Mutating a minibinder against a Deinococcus protein

The target is the water stress and hypersensitive response domain-containing protein from Deinococcus.

Target sequence: MSLLPFRCLSLTTLLGLSTLSACTPAALVGQSVQVPTFQTQSIALTGIGLPSSDQSGWADLHLQLQVDNPNPFTVRLHSFDTDLYLTGQPVAAIHLPNLNLPAGGQTLQTANVRLPLNLAAAGEVLKVARGQAVTYRIDGTFSADLGPLGQPHFGPLTLAQGQWKQPAILPF

Starting binder sequence: QSEGGEYSLEEVIEIYRFLRKLYAEIAEEYAQLMREAESEEERRRYRRRFRRVRRRFREIFRDFRRKIRRLAEQQ

Computed backbone of the complex, before any changes:
């Protein structure tokens, strides 16, 4: 330990500024940047409407993701977009608010969205509304603001997946 | 493209077909539930629930057929 300061001072004596640059390269910090991790805290349909002859159907979705920052520094997420799949069928695209992640901390990200029930999505969404279990997958993309280290973009990657079963909100 | 929330004839027909498929699935599920019922009381409960569902869907289907007729006359 004490010899490293001596060798840095030796380089500082000859090329001291370059020794300081070599002793603290940003590349070491870049190697330790870890992708935040995600866990579904809740996923729920809070409302649903069947299509009528005059209007498309709709569904109200409530999503909560716990986001963990394993890094020893604050990370700010932005351009945070997710896609929800039910039984492999895309059913929603959800833009999430910017999110500050404290160093080594956890933050809860919440979204409430009303989506139109197009014909491709309606079958699987209605299964959930009828109290049936479906498999879900949430894929996402986001950018991380690392300050002087830049703003890398991540994804698409699977953020969370599992089984979704809730009490029926339709009488049938 | 949706224009002020009004459907085209083709869109109304497409939605109607979807709802008919949905009803057929529900009817099959209730048929299975009634076949697997452990008691006559349970079977009667499923039959009553299905009758309510059937009535609801018959009203929906009547509404769609009326709309289809109106849009077809505008063509």

All structures here are computed, so every effect on binding is a prediction rather than a measurement.

Trial 1. Is binding to the target diminished in the binder's F18->Y variant?

Result: Yes, predicted binding is diminished. In the starting design, F18 on helix 1 rests against target A122, G123 and L126. With tyrosine, the binder has no reliable placement on the target. The added hydroxyl may be a poor match for this nonpolar patch.

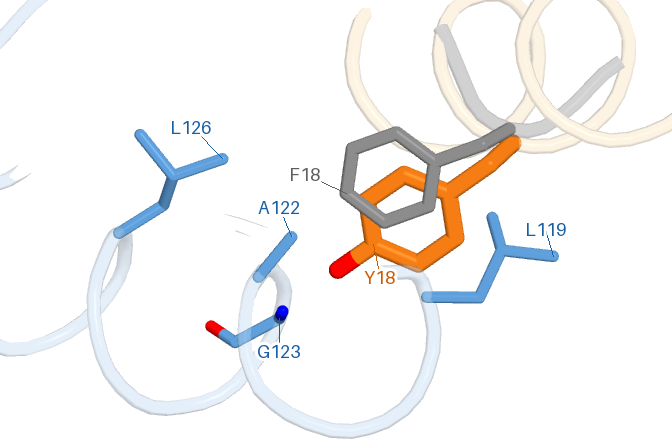
F18->Y near target L119, A122, G123 and L126, with the old side chain gray, the new one orange and target residues blue. The close-ups each come from a single predicted structure, whose polar contacts are dashed; the text counts only contacts that most of the models share.

Trial 2. Does the F18->N variant still hold onto the target as well as before?

Result: No, it is predicted to hold on less well. A small polar amide replaces the ring that meets target A122, G123 and L126, and the modeled binding position becomes uncertain. Asparagine probably covers this hydrophobic surface poorly.

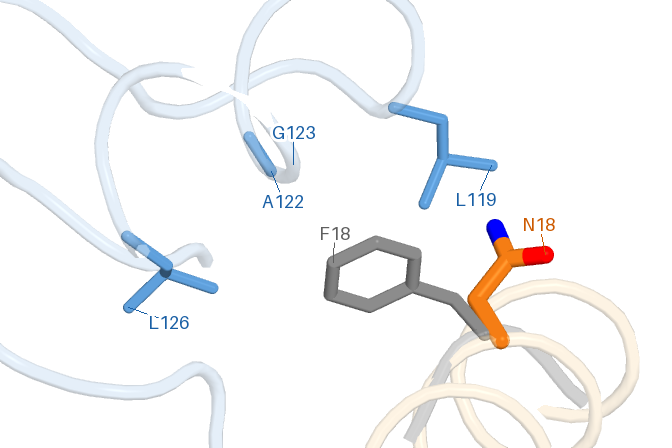
F18->N, overlaid on the earlier design's pose, with target L119, A122, G123 and L126.

Trial 3. Would F57->Y leave the binder binding the target any differently from the running best?

Result: No, predicted binding is essentially the same. F57 on binder helix 2 touches target F172. Tyrosine meets target L50 instead, and binder I26 also loses its contact with F172. The new contact may offset these losses. The starting design remains the running best.

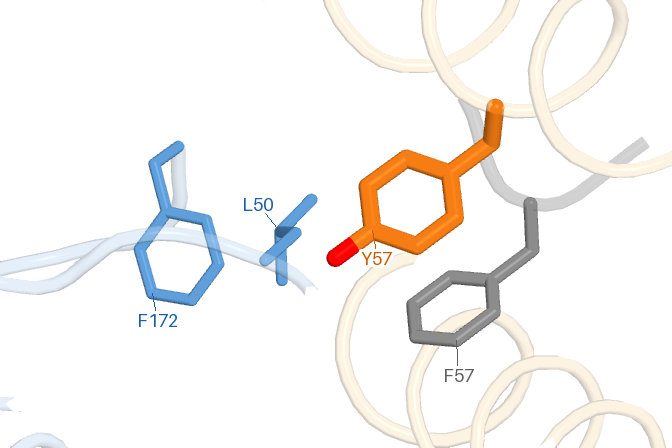
F57->Y with target L50 and F172.

Trial 4. If Q74->E were made, would binding to the target suffer?

Result: Yes, binding is expected to suffer. Q74, near the end of binder helix 2, has no lasting contact with the target, and the variant cannot be placed with confidence. The mutation adds a negative charge, but the contacts do not explain the decline.

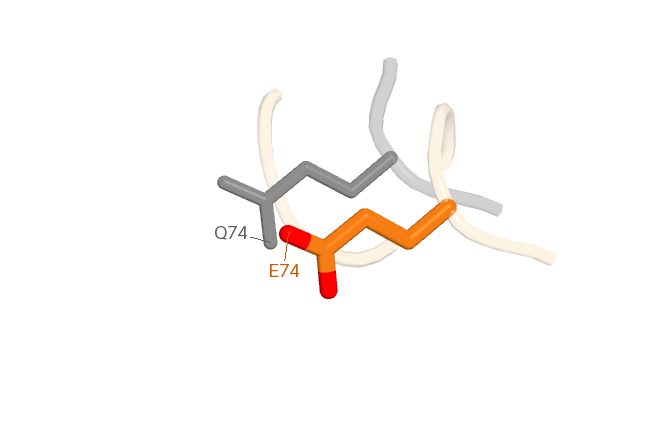
Q74->E, with no target residue near enough to draw.

Trial 5. Does F18->A confer improved recognition of the target?

Result: No, predicted recognition worsens. Alanine leaves only a methyl group where the ring lay against target A122, G123 and L126, and no dependable complex emerges. It is nonpolar, but probably too short to fill the space.

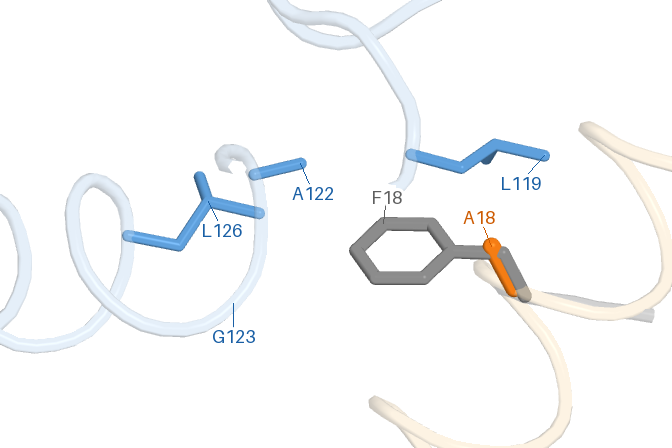
F18->A, overlaid on the earlier design's pose, with target L119, A122, G123 and L126.

Trial 6. Is binding to the target diminished in the F57->R variant?

Result: Yes, computed binding is diminished. The mutation removes the aromatic pairing of binder F57 with target F172, and where arginine would sit is unclear. A flexible, charged side chain is plausibly a poor substitute at this hydrophobic contact.

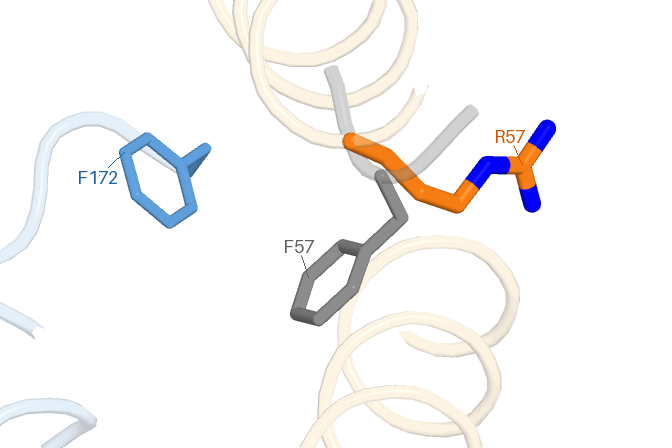
F57->R with target F172.

Trial 7. Does the F57->I variant still hold onto the target as well as before?

Result: No, its predicted hold is weaker. Isoleucine keeps the position facing target F172 hydrophobic, yet the binder finds no convincing placement. Since tyrosine is tolerated, the reach or flat shape of an aromatic ring may matter here.

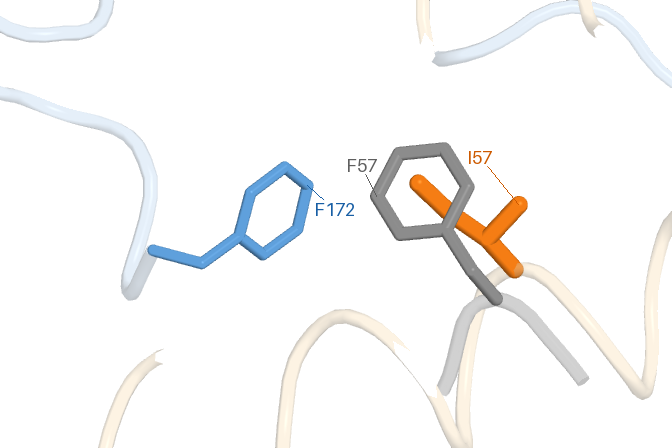
F57->I with target F172.

Trial 8. Would F18->T make the binder bind any differently from the running best?

Result: Yes, it is predicted to bind more weakly. The modeled complex is too uncertain to assign new contacts. Threonine is small and partly polar, so it likely cannot replace the ring's nonpolar contact with target A122, G123 and L126.

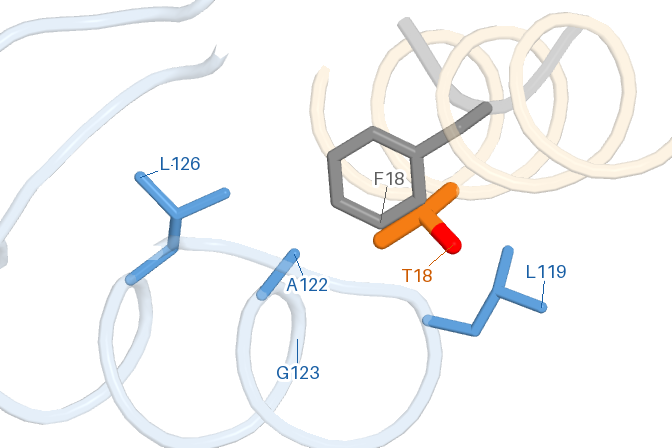
F18->T with target L119, A122, G123 and L126.

Trial 9. If F64->Q were made, would binding to the target suffer?

Result: Yes, modeled binding suffers. F64 on binder helix 2 lies against S52 and S53 in a target loop, while the glutamine variant has no well-defined position. Although these serines are polar, a broad, rigid ring may support them better than a flexible amide does.

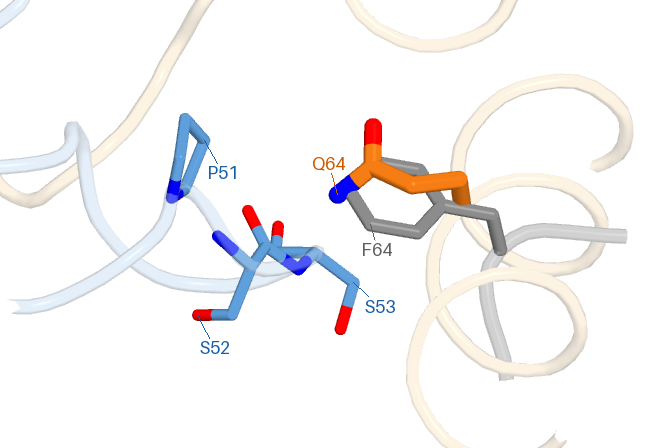
F64->Q with target P51, S52 and S53.

Trial 10. Does I15->N confer improved recognition of the target?

Result: Yes, predicted recognition improves. Position 15 on binder helix 1 touches target P51 both before and after. Elsewhere, binder Y7 gains a hydrogen bond to target S56, while binder E14 and F18 lose contact with target L119 and G123, respectively. A small polar side chain may suit the serine-rich loop following P51. N15 is carried forward in the running best.

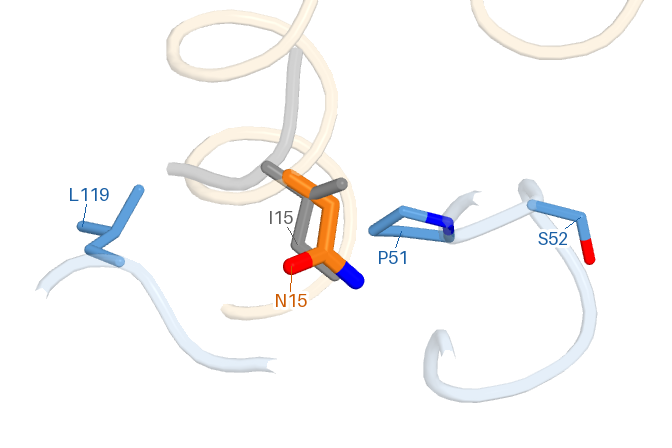
I15->N with target P51, S52 and L119.

Trial 11. Is binding to the target diminished in the N15->L variant?

Result: Yes, it is predicted to be diminished. Asparagine touches target P51, whereas leucine leaves the binder's placement in doubt. The two are similar in size, which suggests that the amide's polarity matters beside this loop.

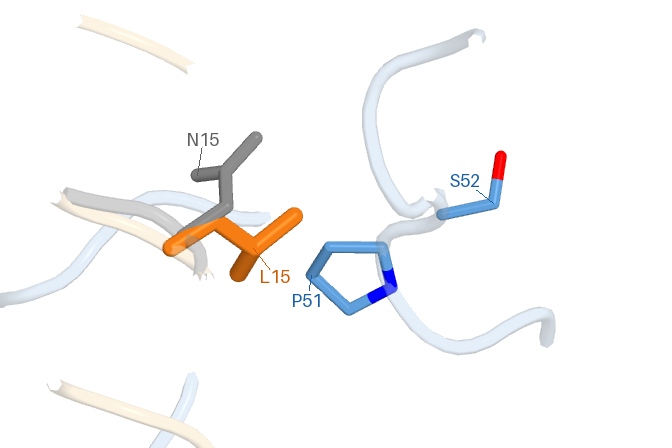
N15->L, overlaid on the earlier design's pose, with target P51 and S52.

Trial 12. Does the N15->F variant still hold onto the target as well as before?

Result: No, it is expected to hold on less well. Phenylalanine keeps the contact with target P51 and also reaches N118 and L119. Binder F18 regains target G123, binder L22 touches target R130, and binder E25 forms a salt bridge with that arginine. However, binder L19 loses target P51. That loss, or the missing amide, may outweigh the added contacts.

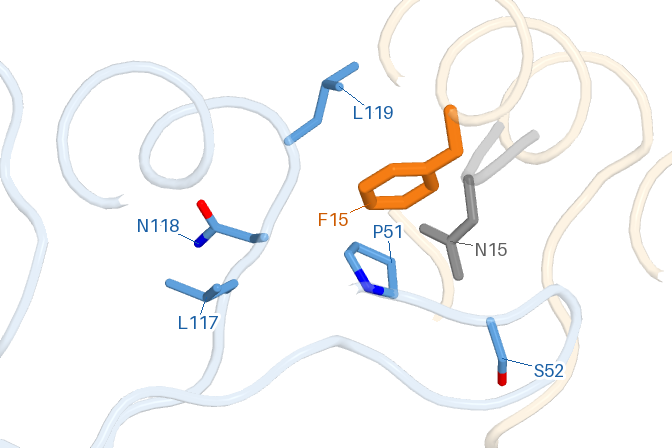
N15->F with target P51, S52, L117, N118 and L119.

Trial 13. Would F64->T make the binder bind any differently from the running best?

Result: Yes, it is predicted to bind far more weakly. The ring against target S52 and S53 is gone, and no trustworthy bound arrangement appears. As with glutamine, losing the broad surface is a likely cause, and the shorter threonine may leave a larger gap.

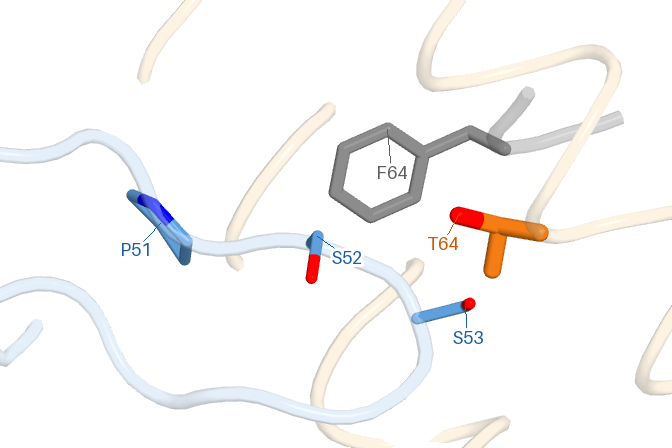
F64->T with target P51, S52 and S53.

Trial 14. If L19->M were made, would binding to the target suffer?

Result: No, predicted binding actually improves. On binder helix 1, leucine touches target P51, whereas methionine meets target L50. Binder L22 also gains contact with L50, and binder N15 forms a hydrogen bond to the backbone of target Q55. Methionine's flexible, unbranched chain may let the helix settle better against the loop. M19 joins N15 in the running best.

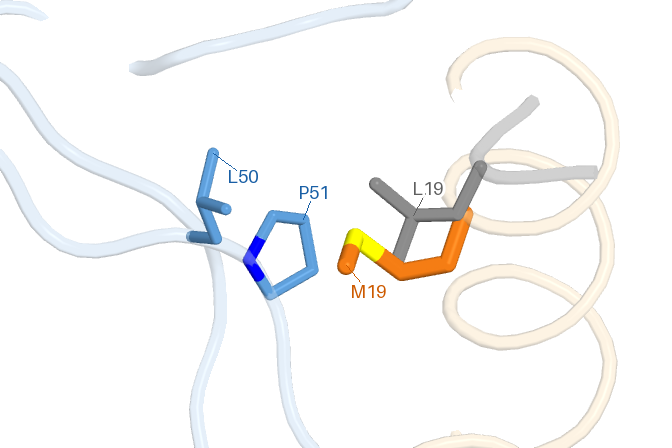
L19->M with target L50 and P51.

Trial 15. Does F18->I confer improved recognition of the target?

Result: Yes, predicted recognition improves greatly. In the running best, F18 touches target P51, L117, L119, A122 and L126. Isoleucine keeps P51, L119 and A122, gives up L117 and L126, and adds N118. Binder E14 and R17 now lie against target L119, and E14 forms a hydrogen bond to its backbone. The binder loses the contacts of V12 with target S53 and L22 with target L50, along with a hydrogen bond from Y7 to target S56, though Y7 still bonds to that residue's backbone.

Isoleucine may supply the hydrophobic bulk that alanine, threonine and asparagine lack, while being compact enough to let helix 1 approach target L119. It is tried only alongside N15 and M19, so its benefit could depend on them. I18 is kept.

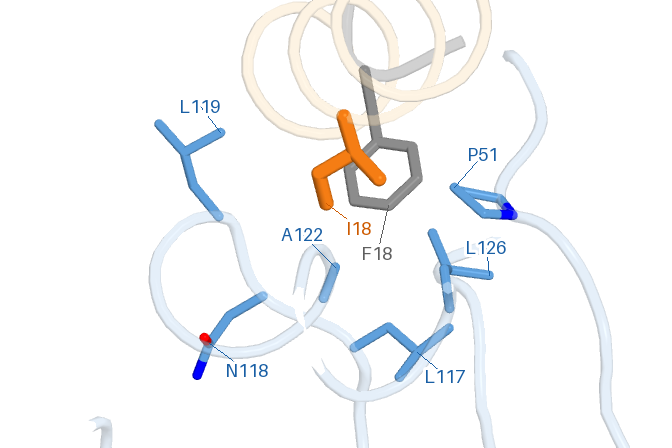
F18->I with target P51, L117, N118, L119, A122 and L126.

The best design overall carries I15->N, F18->I and L19->M, and is predicted to bind far better than the starting design.

Final binder sequence: QSEGGEYSLEEVIENYRIMRKLYAEIAEEYAQLMREAESEEERRRYRRRFRRVRRRFREIFRDFRRKIRRLAEQQ

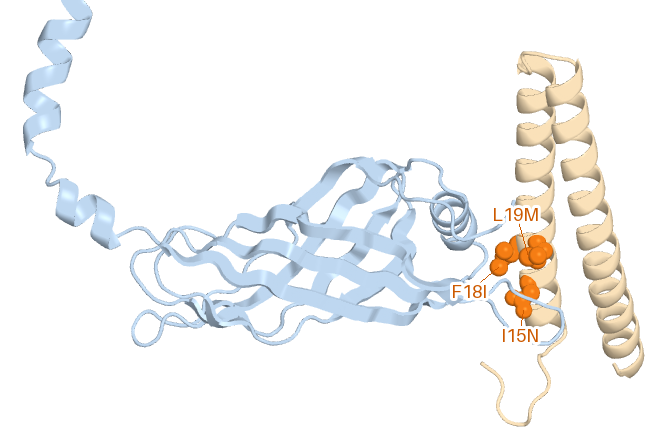
The whole final complex, with the target pale blue, the binder pale orange and the side chains that differ from the start as orange spheres.

Against this target, the predictions favor a hydrophobic center with polar contacts around it. On binder helix 1, they favor a compact, fully nonpolar isoleucine at 18 against target P51, N118, L119 and A122, and a flexible methionine at 19 against target L50 and P51. At 15 they favor asparagine, which in the final model forms hydrogen bonds to the backbone of target S52 and Q55. On helix 2 they favor aromatic rings: phenylalanine at 64 against target S52 and S53, and phenylalanine at 57 against target F172, with tyrosine an about equal alternative at 57.

Other modeled contacts are untested by mutation. Binder L22, I26 and V53 gather around target F172, and binder Y7 and E14 bond to the target backbone. Salt bridges link binder E25 and E29 to target R130, and binder K67 to target D54.

The predictions disfavor small or polar residues and tyrosine at binder position 18, bulky hydrophobic residues at 15, arginine or isoleucine at 57, and glutamine or especially threonine at 64. They also disfavor glutamate at 74, for reasons the contacts do not reveal.